# Design review: a minibinder for a WW domain-containing protein

The target was a WW domain-containing protein from Hyphomicrobiales.

Target sequence: MSGCAAALLVLSTIFPASLQGQSGAPVLRPNPADAINQPHKHAWDLFLAVNHPADLSQGRGIADPSKKIGDAGQVVWETWKLARTEVFLDPATKPETWETPPSNTAKIVDPPKSSVLVAELLKGKNGIGIQLDPGEPTNETRMNKPTFDFIRDNGLYSVEGQEEFMQAMLAAAQKMSFPLESIEVKASWRKFAVAEEKPEISGRYYTHRDENGVLWGLAALHILTKEVPNWFWTSFRQVDGPTPAFPQPDPVGRPAALNGTVWQNYELSGVESDFVDSMGRPNILSDPIIEGGFEHSSCISCHAHAAIRTKVDDVRDEMPFFFGVDGAGQGLTPIGPPGHDTSLPVADQTNMFVDANGDLQFFQQDFVFALRRANSRK

Starting binder: SKTIATLQVLAILYNKAKDPEKLEQGLDLAAEVVNSKTKEESVAYFRQIAEVNGDLRDEIEAVIKGYQ

The two are predicted to dock like this:
């Protein structure tokens, strides 16, 4: 009996964080069954966990067990690696480890999504050397440790590293697959004028005051997890902002634990885990701030374009963005390459990545669109 | 917005332009829209894209109408 008890104690010391976890703090673990069968409940569980107050003195991604959601201070996802400055900054240099303390000098550094897409479409094979005016940065993209380590350890922070990884995977007849624990967060922030710094306006938001004294409110939050093959996608919004064009019902509703906190002013706008719903209809999931102009889109159909060419040439290594302006020419909709149905969002991956002969033309990057941030070492 | 109107025109060009040279000219003009300082300048460049790509004129004019 003593030997069996000693073996149990050894297991405790081997897995300190999960087995010796802090009481009262939510634990982020993959739950494919809930992502599929209880998706709205699972989305709220993720929301509670990533927005729990952090204890940065214990390292990145650590919840403070002495605090409750809604207590003052930085939250867990805000301590994760920042895509622009901590992952994809310098293609010639391996990013610093997860354990390297975060810098507080950079946060809201990403331009609006539409500006990024214009720059990408104009930078393509045509060799246009333009300087895009990105406008004021309003967005923030962060990734947890499993996501970051996969990128860092496999050289995916550079174009050349991604090409080398692709060749190795193709030679092994394998696909890129991120760890099941992988989580990415995308935040969009609303800037407040001084006159809007009031309990009934800015006081209804989770806020950040920048180094210039400007107050920002969290307007939208996407939480993306690898726990299922096409990822699990969630969209949350602050309720005073614009209403989504295609809202999904939330049969679960906001958890009672959020009552009396700023998080009571946030709602789940929808979830998705596949290209189509249970009726075989293309999913629509869009936020009016993050996906402005793309209201008929879905996270999955847009992120399916995270891919690189299997045959490297001198022009462009990445899969082009394919967008339709369908119906009465209203919104931008992600579609397949030329020769695919352009009337609807991508409903599945069939033939999306192969040429007319059925040969693989694009190597999928597992819906991780952040990989397009990588630059060439050349 | 100018950015959304530009994306709509770029989508039209990439999906429907048949002549690679005219596509390239349209992309150069779309880059001028990105850097323009007034709505009037942007509209003028959009109309030049429509003139170069005359078979797409009606679709591009619809974007211009919504932008104005």
């Amino acid at each position: 009996m003593s030997g069996c008890a000693a073996a149990l104690l050894v297991l405790s010391t081997i897995f300190p964080a999960s087995l010796q976890g802090q009481s009262g703090a939510p634990v982020l673990r993959p739950n494919p069954a809930d992502a599929i069968n209880q998706p709205h409940k699972h989305a709220w569980d993720l929301f509670l966990a990533v927005n729990h107050p952090a204890d940065l003195s214990q390292g990145r991604g650590i919840a403070d067990p002495s605090k409750k959601i809604g207590d003052a201070g930085q939250v867990v996802w805000e301590t994760w690696k920042l895509a622009r400055t901590e992952v994809f900054l310098d293609p010639a240099t391996k990013p610093e480890t997860w354990e390297t303390p975060p810098s507080n000098t950079a946060k809201i550094v990403d331009p609006p999504k539409s500006s990024v897409l214009v720059a990408e479409l104009l930078k393509g094979k045509n060799g246009i050397g333009i300087q895009l005016d990105p406008g004021e940065p309003t967005n923030e993209t962060r990734m947890n440790k499993p996501t970051f380590d996969f990128i860092r350890d496999n050289g995916l922070y550079s174009v050349e590293g991604q090409e080398e990884f692709m060749q190795a995977m193709l030679a092994a007849a394998q696909k890129m697959s991120f760890p099941l624990e992988s989580i990415e967060v995308k935040a969009s922030w609303r800037k407040f004028a001084v006159a809007e710094e009031k309990p009934e306006i800015s006081g209804r938001y989770y806020t950040h005051r920048d180094e210039n004294g400007v107050l920002w409110g969290l307007a939208a939050l996407h939480i993306l997890t690898k726990e299922v093959p096409n990822w699990f996608w969630t969209s949350f919004r602050q309720v005073d902002g614009p209403t989504p064009a295609f809202p999904q019902p939330d049969p679960v509703g906001r958890p009672a634990a959020l009552n009396g906190t700023v998080w009571q002013n946030y709602e789940l706008s929808g979830v998705e885990s596949d290209f189509v719903d249970s009726m075989g209809r293309p999913n629509i999931l869009s936020d009016p701030i993050i996906e402005g102009g793309f209201e008929h889109s879905s996270c999955i159909s847009c992120h399916a374009h995270a891919a690189i060419r299997t045959k490297v040439d001198d022009v462009r290594d990445e899969m082009p963005f394919f967008f339709g302006v369908d119906g009465a020419g209203q919104g931008l909709t992600p579609i397949g390459p030329p020769g695919h149905d352009t009337s609807l969002p991508v409903a599945d991956q069939t033939n999306m990545f192969v040429d007319a002969n059925g040969d693989l033309q694009f190597f999928q990057q597992d819906f991780v669109f952040a990989l397009r941030r990588a630059n060439s070492r050349k | 917005s100018k950015t959304i109107a530009t994306l709509q025109v770029l989508a039209i060009l990439y999906n429907k332009a048949k002549d690679p040279e005219k596509l390239e000219q349209g992309l150069d003009l779309a880059a001028e829209v990105v850097n323009s300082k007034t709505k009037e300048e942007s509209v003028a460049y959009f109309r030049q894209i429509a003139e170069v790509n005359g078979d797409l004129r009606d679709e591009i004019e619809a974007v211009i109408k919504g932008y104005q």

All structures and outcomes described here were computed with a structural model and, however plausible, remain untested by experiment.

## Helix 1 at the target helix

Round 1 mutated the binder's Leu10 to Val and Asp28 to Glu. The variant ranked far lower than the starting design, which remained the reference, the best design so far and the basis for the next round. Leu10, in helix 1, had rested against Leu121 and Leu122 of a target helix, while Asp28, in helix 2, had only grazed target Ile128. The variant could not be placed reliably on the target, so there were no new contacts to compare. The loss could have come from either mutation or from their combination.

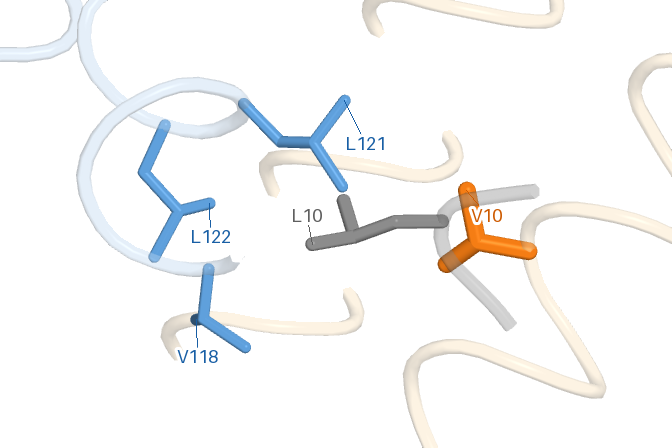
Leu10 to Val, with the old side chain in gray, the new one in orange, and target Val118, Leu121 and Leu122 in blue. Dashes in these pictures mark polar contacts in a single prediction; the discussion ignores those that don't recur across predictions.

## The rim and beyond

Round 2 changed Glu59 to Asp, and the design ranked about level with the reference. Neither acid at this helix 4 position kept any lasting contact with the target, which probably explains why the shorter side chain made little difference. Glu59 stayed.

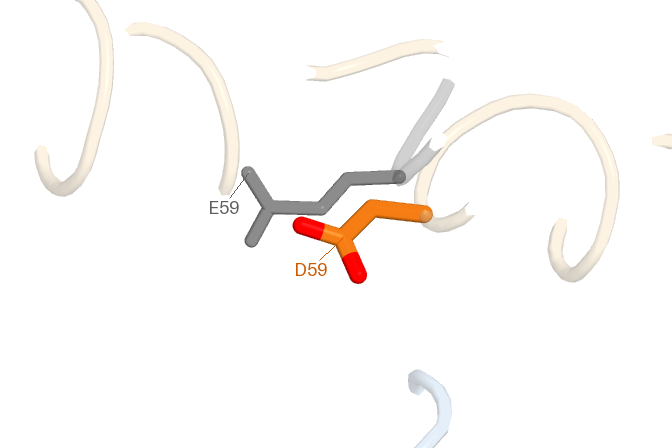
Glu59 to Asp, with no target residue near enough to be drawn.

Round 3 combined Lys2 to Leu with Glu24 to Asp. The ranking was essentially unchanged, and neither mutation was kept. Position 2 had no consistent partner before or after. Asp24 formed a salt bridge with target Lys125 that Glu24 had lacked in this reference. Charge pairs near solvent often contribute little, because water competes for both partners, and that may have been the case here.

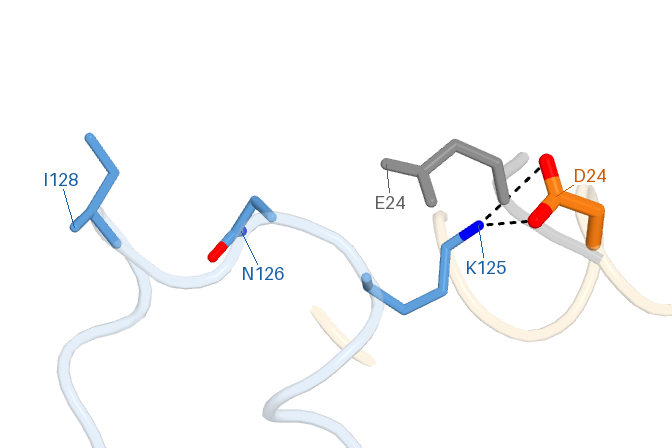
Glu24 to Asp beside target Lys125, Asn126 and Ile128.

## Helix 1 and the target loops

In round 4, Gln8 to Lys gave a predicted gain and became the reference. Gln8 had hydrogen-bonded to the backbone of target Gln330 and leaned on Leu332. Lysine preserved both interactions and also lay against Gln330. Its long aliphatic stem may have covered more of the loop while leaving the amine free to donate a hydrogen bond.

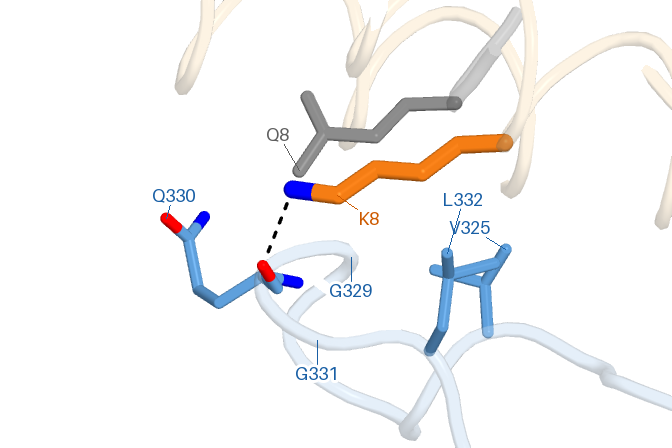
Gln8 to Lys among target Val325, Gly329, Gln330, Gly331 and Leu332.

Round 5 introduced Thr3 to Phe and Asn53 to Leu. The pair scored above the reference, and both were carried forward. Thr3 had touched target Ser114 and Ser115; the phenyl ring retained these and reached Pro134 and Gly135 in the neighbouring loop. Aromatic rings sit well against proline and against the backbone that glycine leaves exposed. Position 53, in a binder loop, made no persistent target contact in either form. Phe3 was thus the likelier source of the gain, although the mutations were not tested separately.

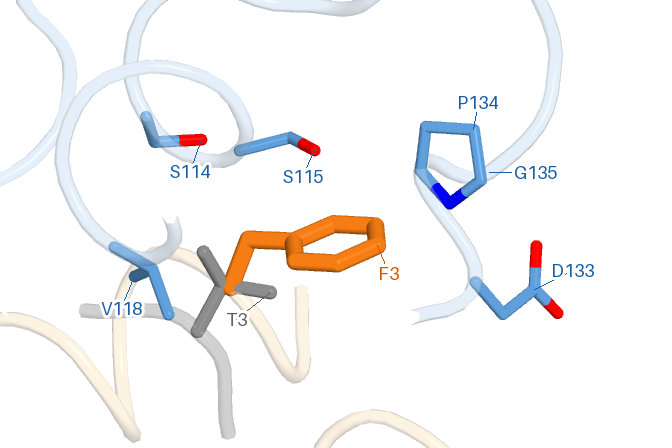
Thr3 to Phe with target Ser114, Ser115, Val118, Asp133, Pro134 and Gly135.

## The end of the target helix and the nearby strand

Round 6 paired Lys16 to Ile with Leu27 to Ile. The result was a large predicted loss, and both were dropped. Leu27 had lain against target Leu122 and Lys125, whereas Ile27 reached only Lys125. Binder Tyr14 gained contact with that lysine, but Glu24 lost the salt bridge it made to it in this reference, and Leu10 parted from target Val118. Branching closer to the backbone may have kept isoleucine from fitting against Leu122. Position 16 had no regular target partner either way, though an effect on the binder's fold could not be excluded.

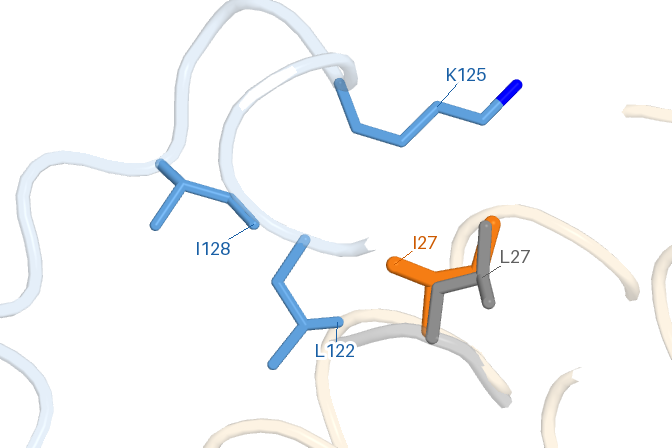
Leu27 to Ile next to target Leu122, Lys125 and Ile128.

Round 7 reverted Phe3 to Thr and changed Asn15 to Gln. This design scored far below the reference and was set aside. Threonine gave up the contacts with target Pro134 and Gly135. Asn15 had hydrogen-bonded to the backbone of target Phe323, while the longer glutamine merely brushed the strand from Phe323 to Val325. Backbone hydrogen bonds demand precise geometry, so an extra methylene could have misplaced the amide. New contacts from Ile4 to target Gly293 and from Ala11 to target Phe323 evidently did not compensate. Either mutation could have driven the loss.

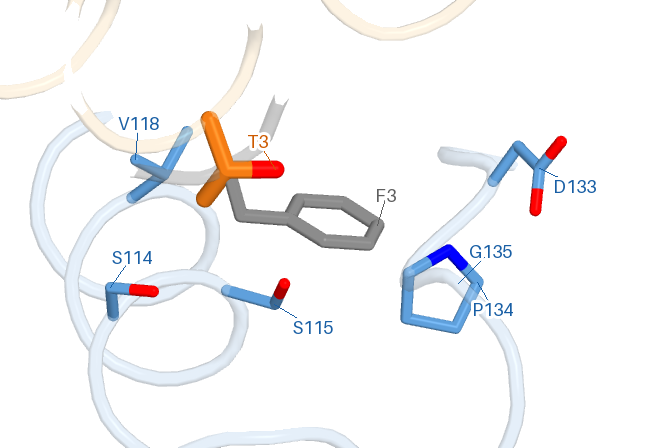
Phe3 to Thr with target Ser114, Ser115, Val118, Asp133, Pro134 and Gly135.

## Helix 2 and the loop around target Leu132

In round 8, Tyr14 to Pro and Val34 to Trp were together predicted to destabilize the complex greatly, so the reference stood. Tyr14 had hydrogen-bonded to the backbone of target Leu121 and nestled against Leu121 and Phe322; Val34 had contacted target Leu132. No trustworthy arrangement emerged for the variant. Proline lacks the tyrosine's ring and hydroxyl and tends to break helices, while tryptophan may have been too bulky for its site, but the two effects could not be separated.

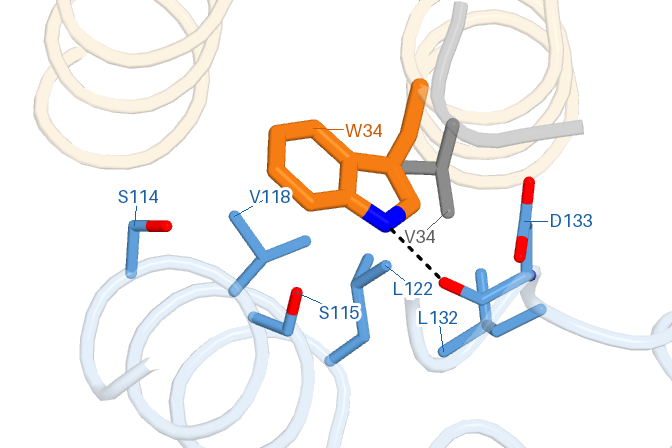
Val34 to Trp among target Ser114, Ser115, Val118, Leu122, Leu132 and Asp133.

Round 9 tested Asn35 to Leu alone. It ranked far lower and was discarded. In the reference, Asn35 sat against target Leu132 and hydrogen-bonded to the backbone of Gln131 and Asp133. Leucine, whose side chain cannot form such bonds, made only glancing contact with target Asn126. Packing shifted elsewhere too: binder Ala30 picked up target Leu122, for example, while Phe3, Leu10 and Tyr14 lost packing with target Gly135, Val118 and Leu121, respectively. The amide therefore appeared to anchor helix 2 to the loop and help set the binder's position.

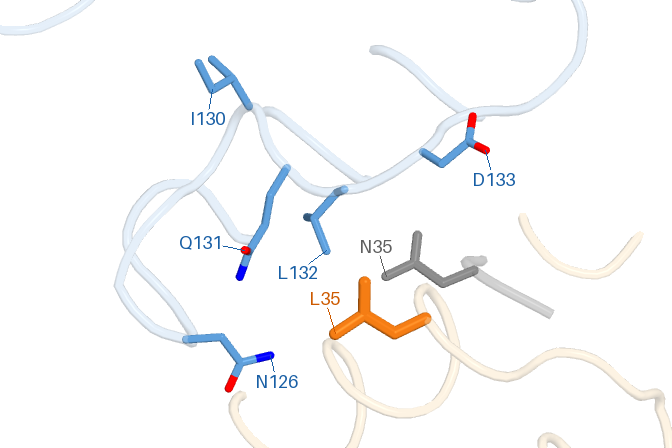
Asn35 to Leu near target Asn126, Ile130, Gln131, Leu132 and Asp133.

Val34 to Leu, in round 10, produced a large predicted loss and was not retained. Leucine touched more of the target than valine had, adding Val118 and Leu122 to Leu132. However, binder Leu10 lost Val118, Leu27 lost Leu122, and Asn35 lost its hydrogen bond to the backbone of target Asp133. The larger side chain seemed to act as a wedge, making its contacts at the expense of its neighbours.

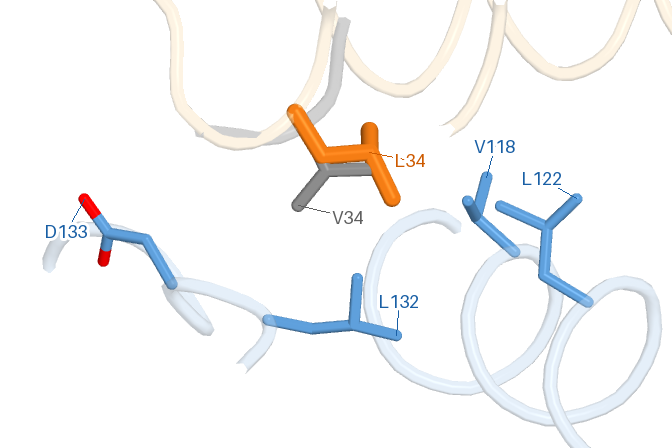
Val34 to Leu with target Val118, Leu122, Leu132 and Asp133.

## The middle of helix 1

Round 11 brought Lys8 to Ser together with Leu7 to Lys. The variant scored far below the reference, which stayed in place. Leu7 had occupied a hydrophobic patch formed by target Leu117, Val118, Phe294, Phe323 and Leu332, with Lys8 also resting on Leu332. The model found no dependable binding position for the variant. The cost of burying a charge among nonpolar residues was the likely cause, although shortening position 8 may have contributed.

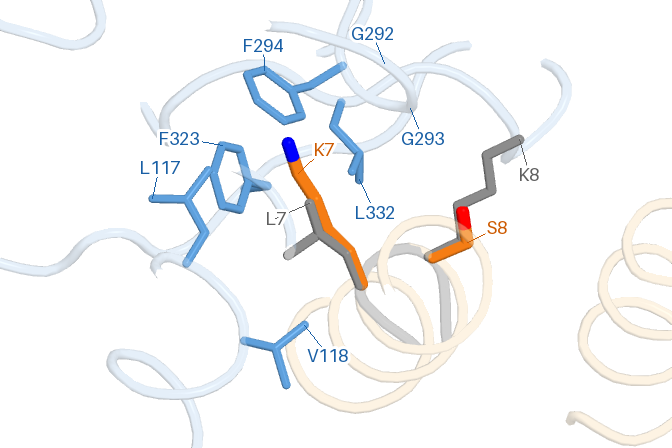
Leu7 to Lys and Lys8 to Ser, laid onto the earlier design's pose, with target Leu117, Val118, Phe294, Phe323 and Leu332.

Round 12 combined Leu10 to Val with Ala11 to Ser. The pair was predicted to stabilize the complex and became the reference. Valine kept target Leu121 and Leu122 but no longer reached Val118. Serine, like alanine, only skimmed target Phe323, Val325 and Leu332, and added a light touch on Leu121. These contacts did not explain the gain. Since Val10 had also appeared in round 1, the earlier loss probably reflected Glu28 or the different sequence background.

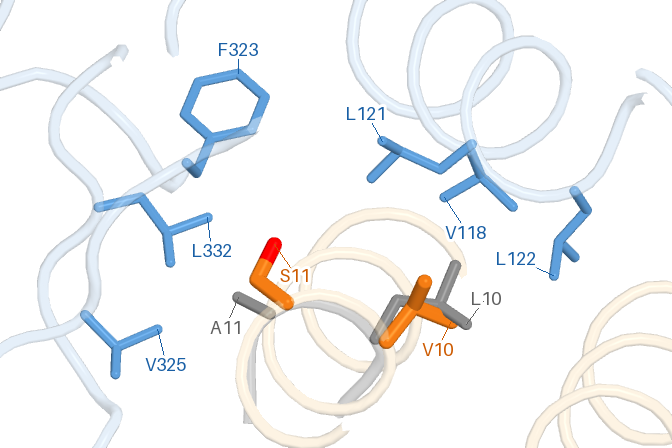
Leu10 to Val and Ala11 to Ser with target Val118, Leu121, Leu122, Phe323, Val325 and Leu332.

## The contact face of helix 2

Round 13 changed Leu27 to Gln and Val34 to His. The design ranked far lower, and neither mutation was adopted. Gln27 maintained contact with target Leu122 and added Lys125. His34 kept target Leu132 and Asp133, reached Val118, and hydrogen-bonded to the Asp133 backbone. Elsewhere, Ala31 gained target Ile130, while Lys2 lost the salt bridge it made in this reference with target Asp133. Removing water from polar groups beside nonpolar residues may have cost more than the added contacts returned, and histidine may also have crowded the site.

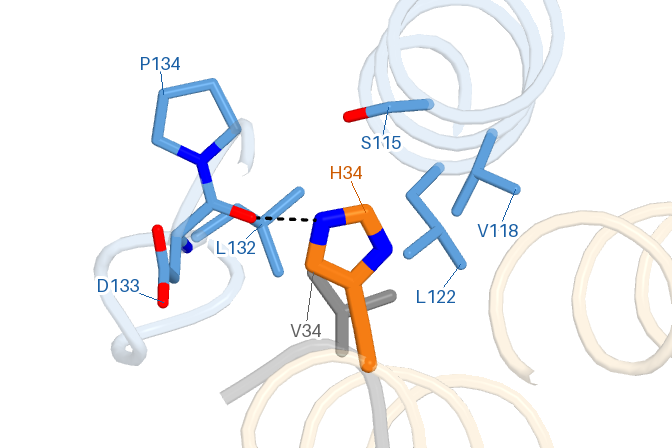
Val34 to His among target Ser115, Val118, Leu122, Leu132, Asp133 and Pro134.

## The interface as a whole

The best design came from round 12 and ranked far higher than the start. It carried Thr3 to Phe, Gln8 to Lys, Leu10 to Val, Ala11 to Ser and Asn53 to Leu.

Final binder: SKFIATLKVVSILYNKAKDPEKLEQGLDLAAEVVNSKTKEESVAYFRQIAEVLGDLRDEIEAVIKGYQ

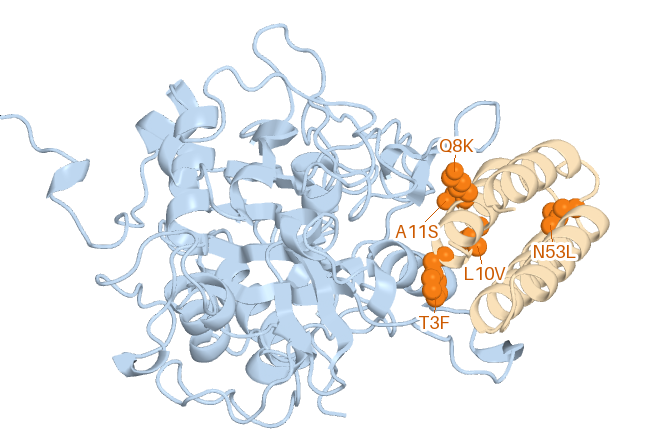
The final complex, with the target in pale blue, the binder in pale orange, and side chains that differ from the start as orange spheres.

The predictions favored a closely fitted hydrophobic face: Leu7 in the patch around target Phe294 and Phe323, Leu27 on target Leu122, and a compact Val34 on target Leu132. Around it, Tyr14, Asn15 and Asn35 supplied hydrogen bonds to the target backbone, with the clearest evidence for Asn35. Lysine was preferred to glutamine at position 8, beside target Leu332. An aromatic ring at position 3, facing target Pro134, and Val10 with Ser11 were also favored, though their support came only from paired mutations.

The predictions argued against a larger residue at position 34 and against replacing the amide at 35 with a nonpolar side chain. Less directly, they discouraged a charge at 7, proline at 14, a longer amide at 15, and isoleucine or glutamine at 27. Above all, they favored preserving the existing packing and backbone hydrogen bonds over adding contacts that displaced them.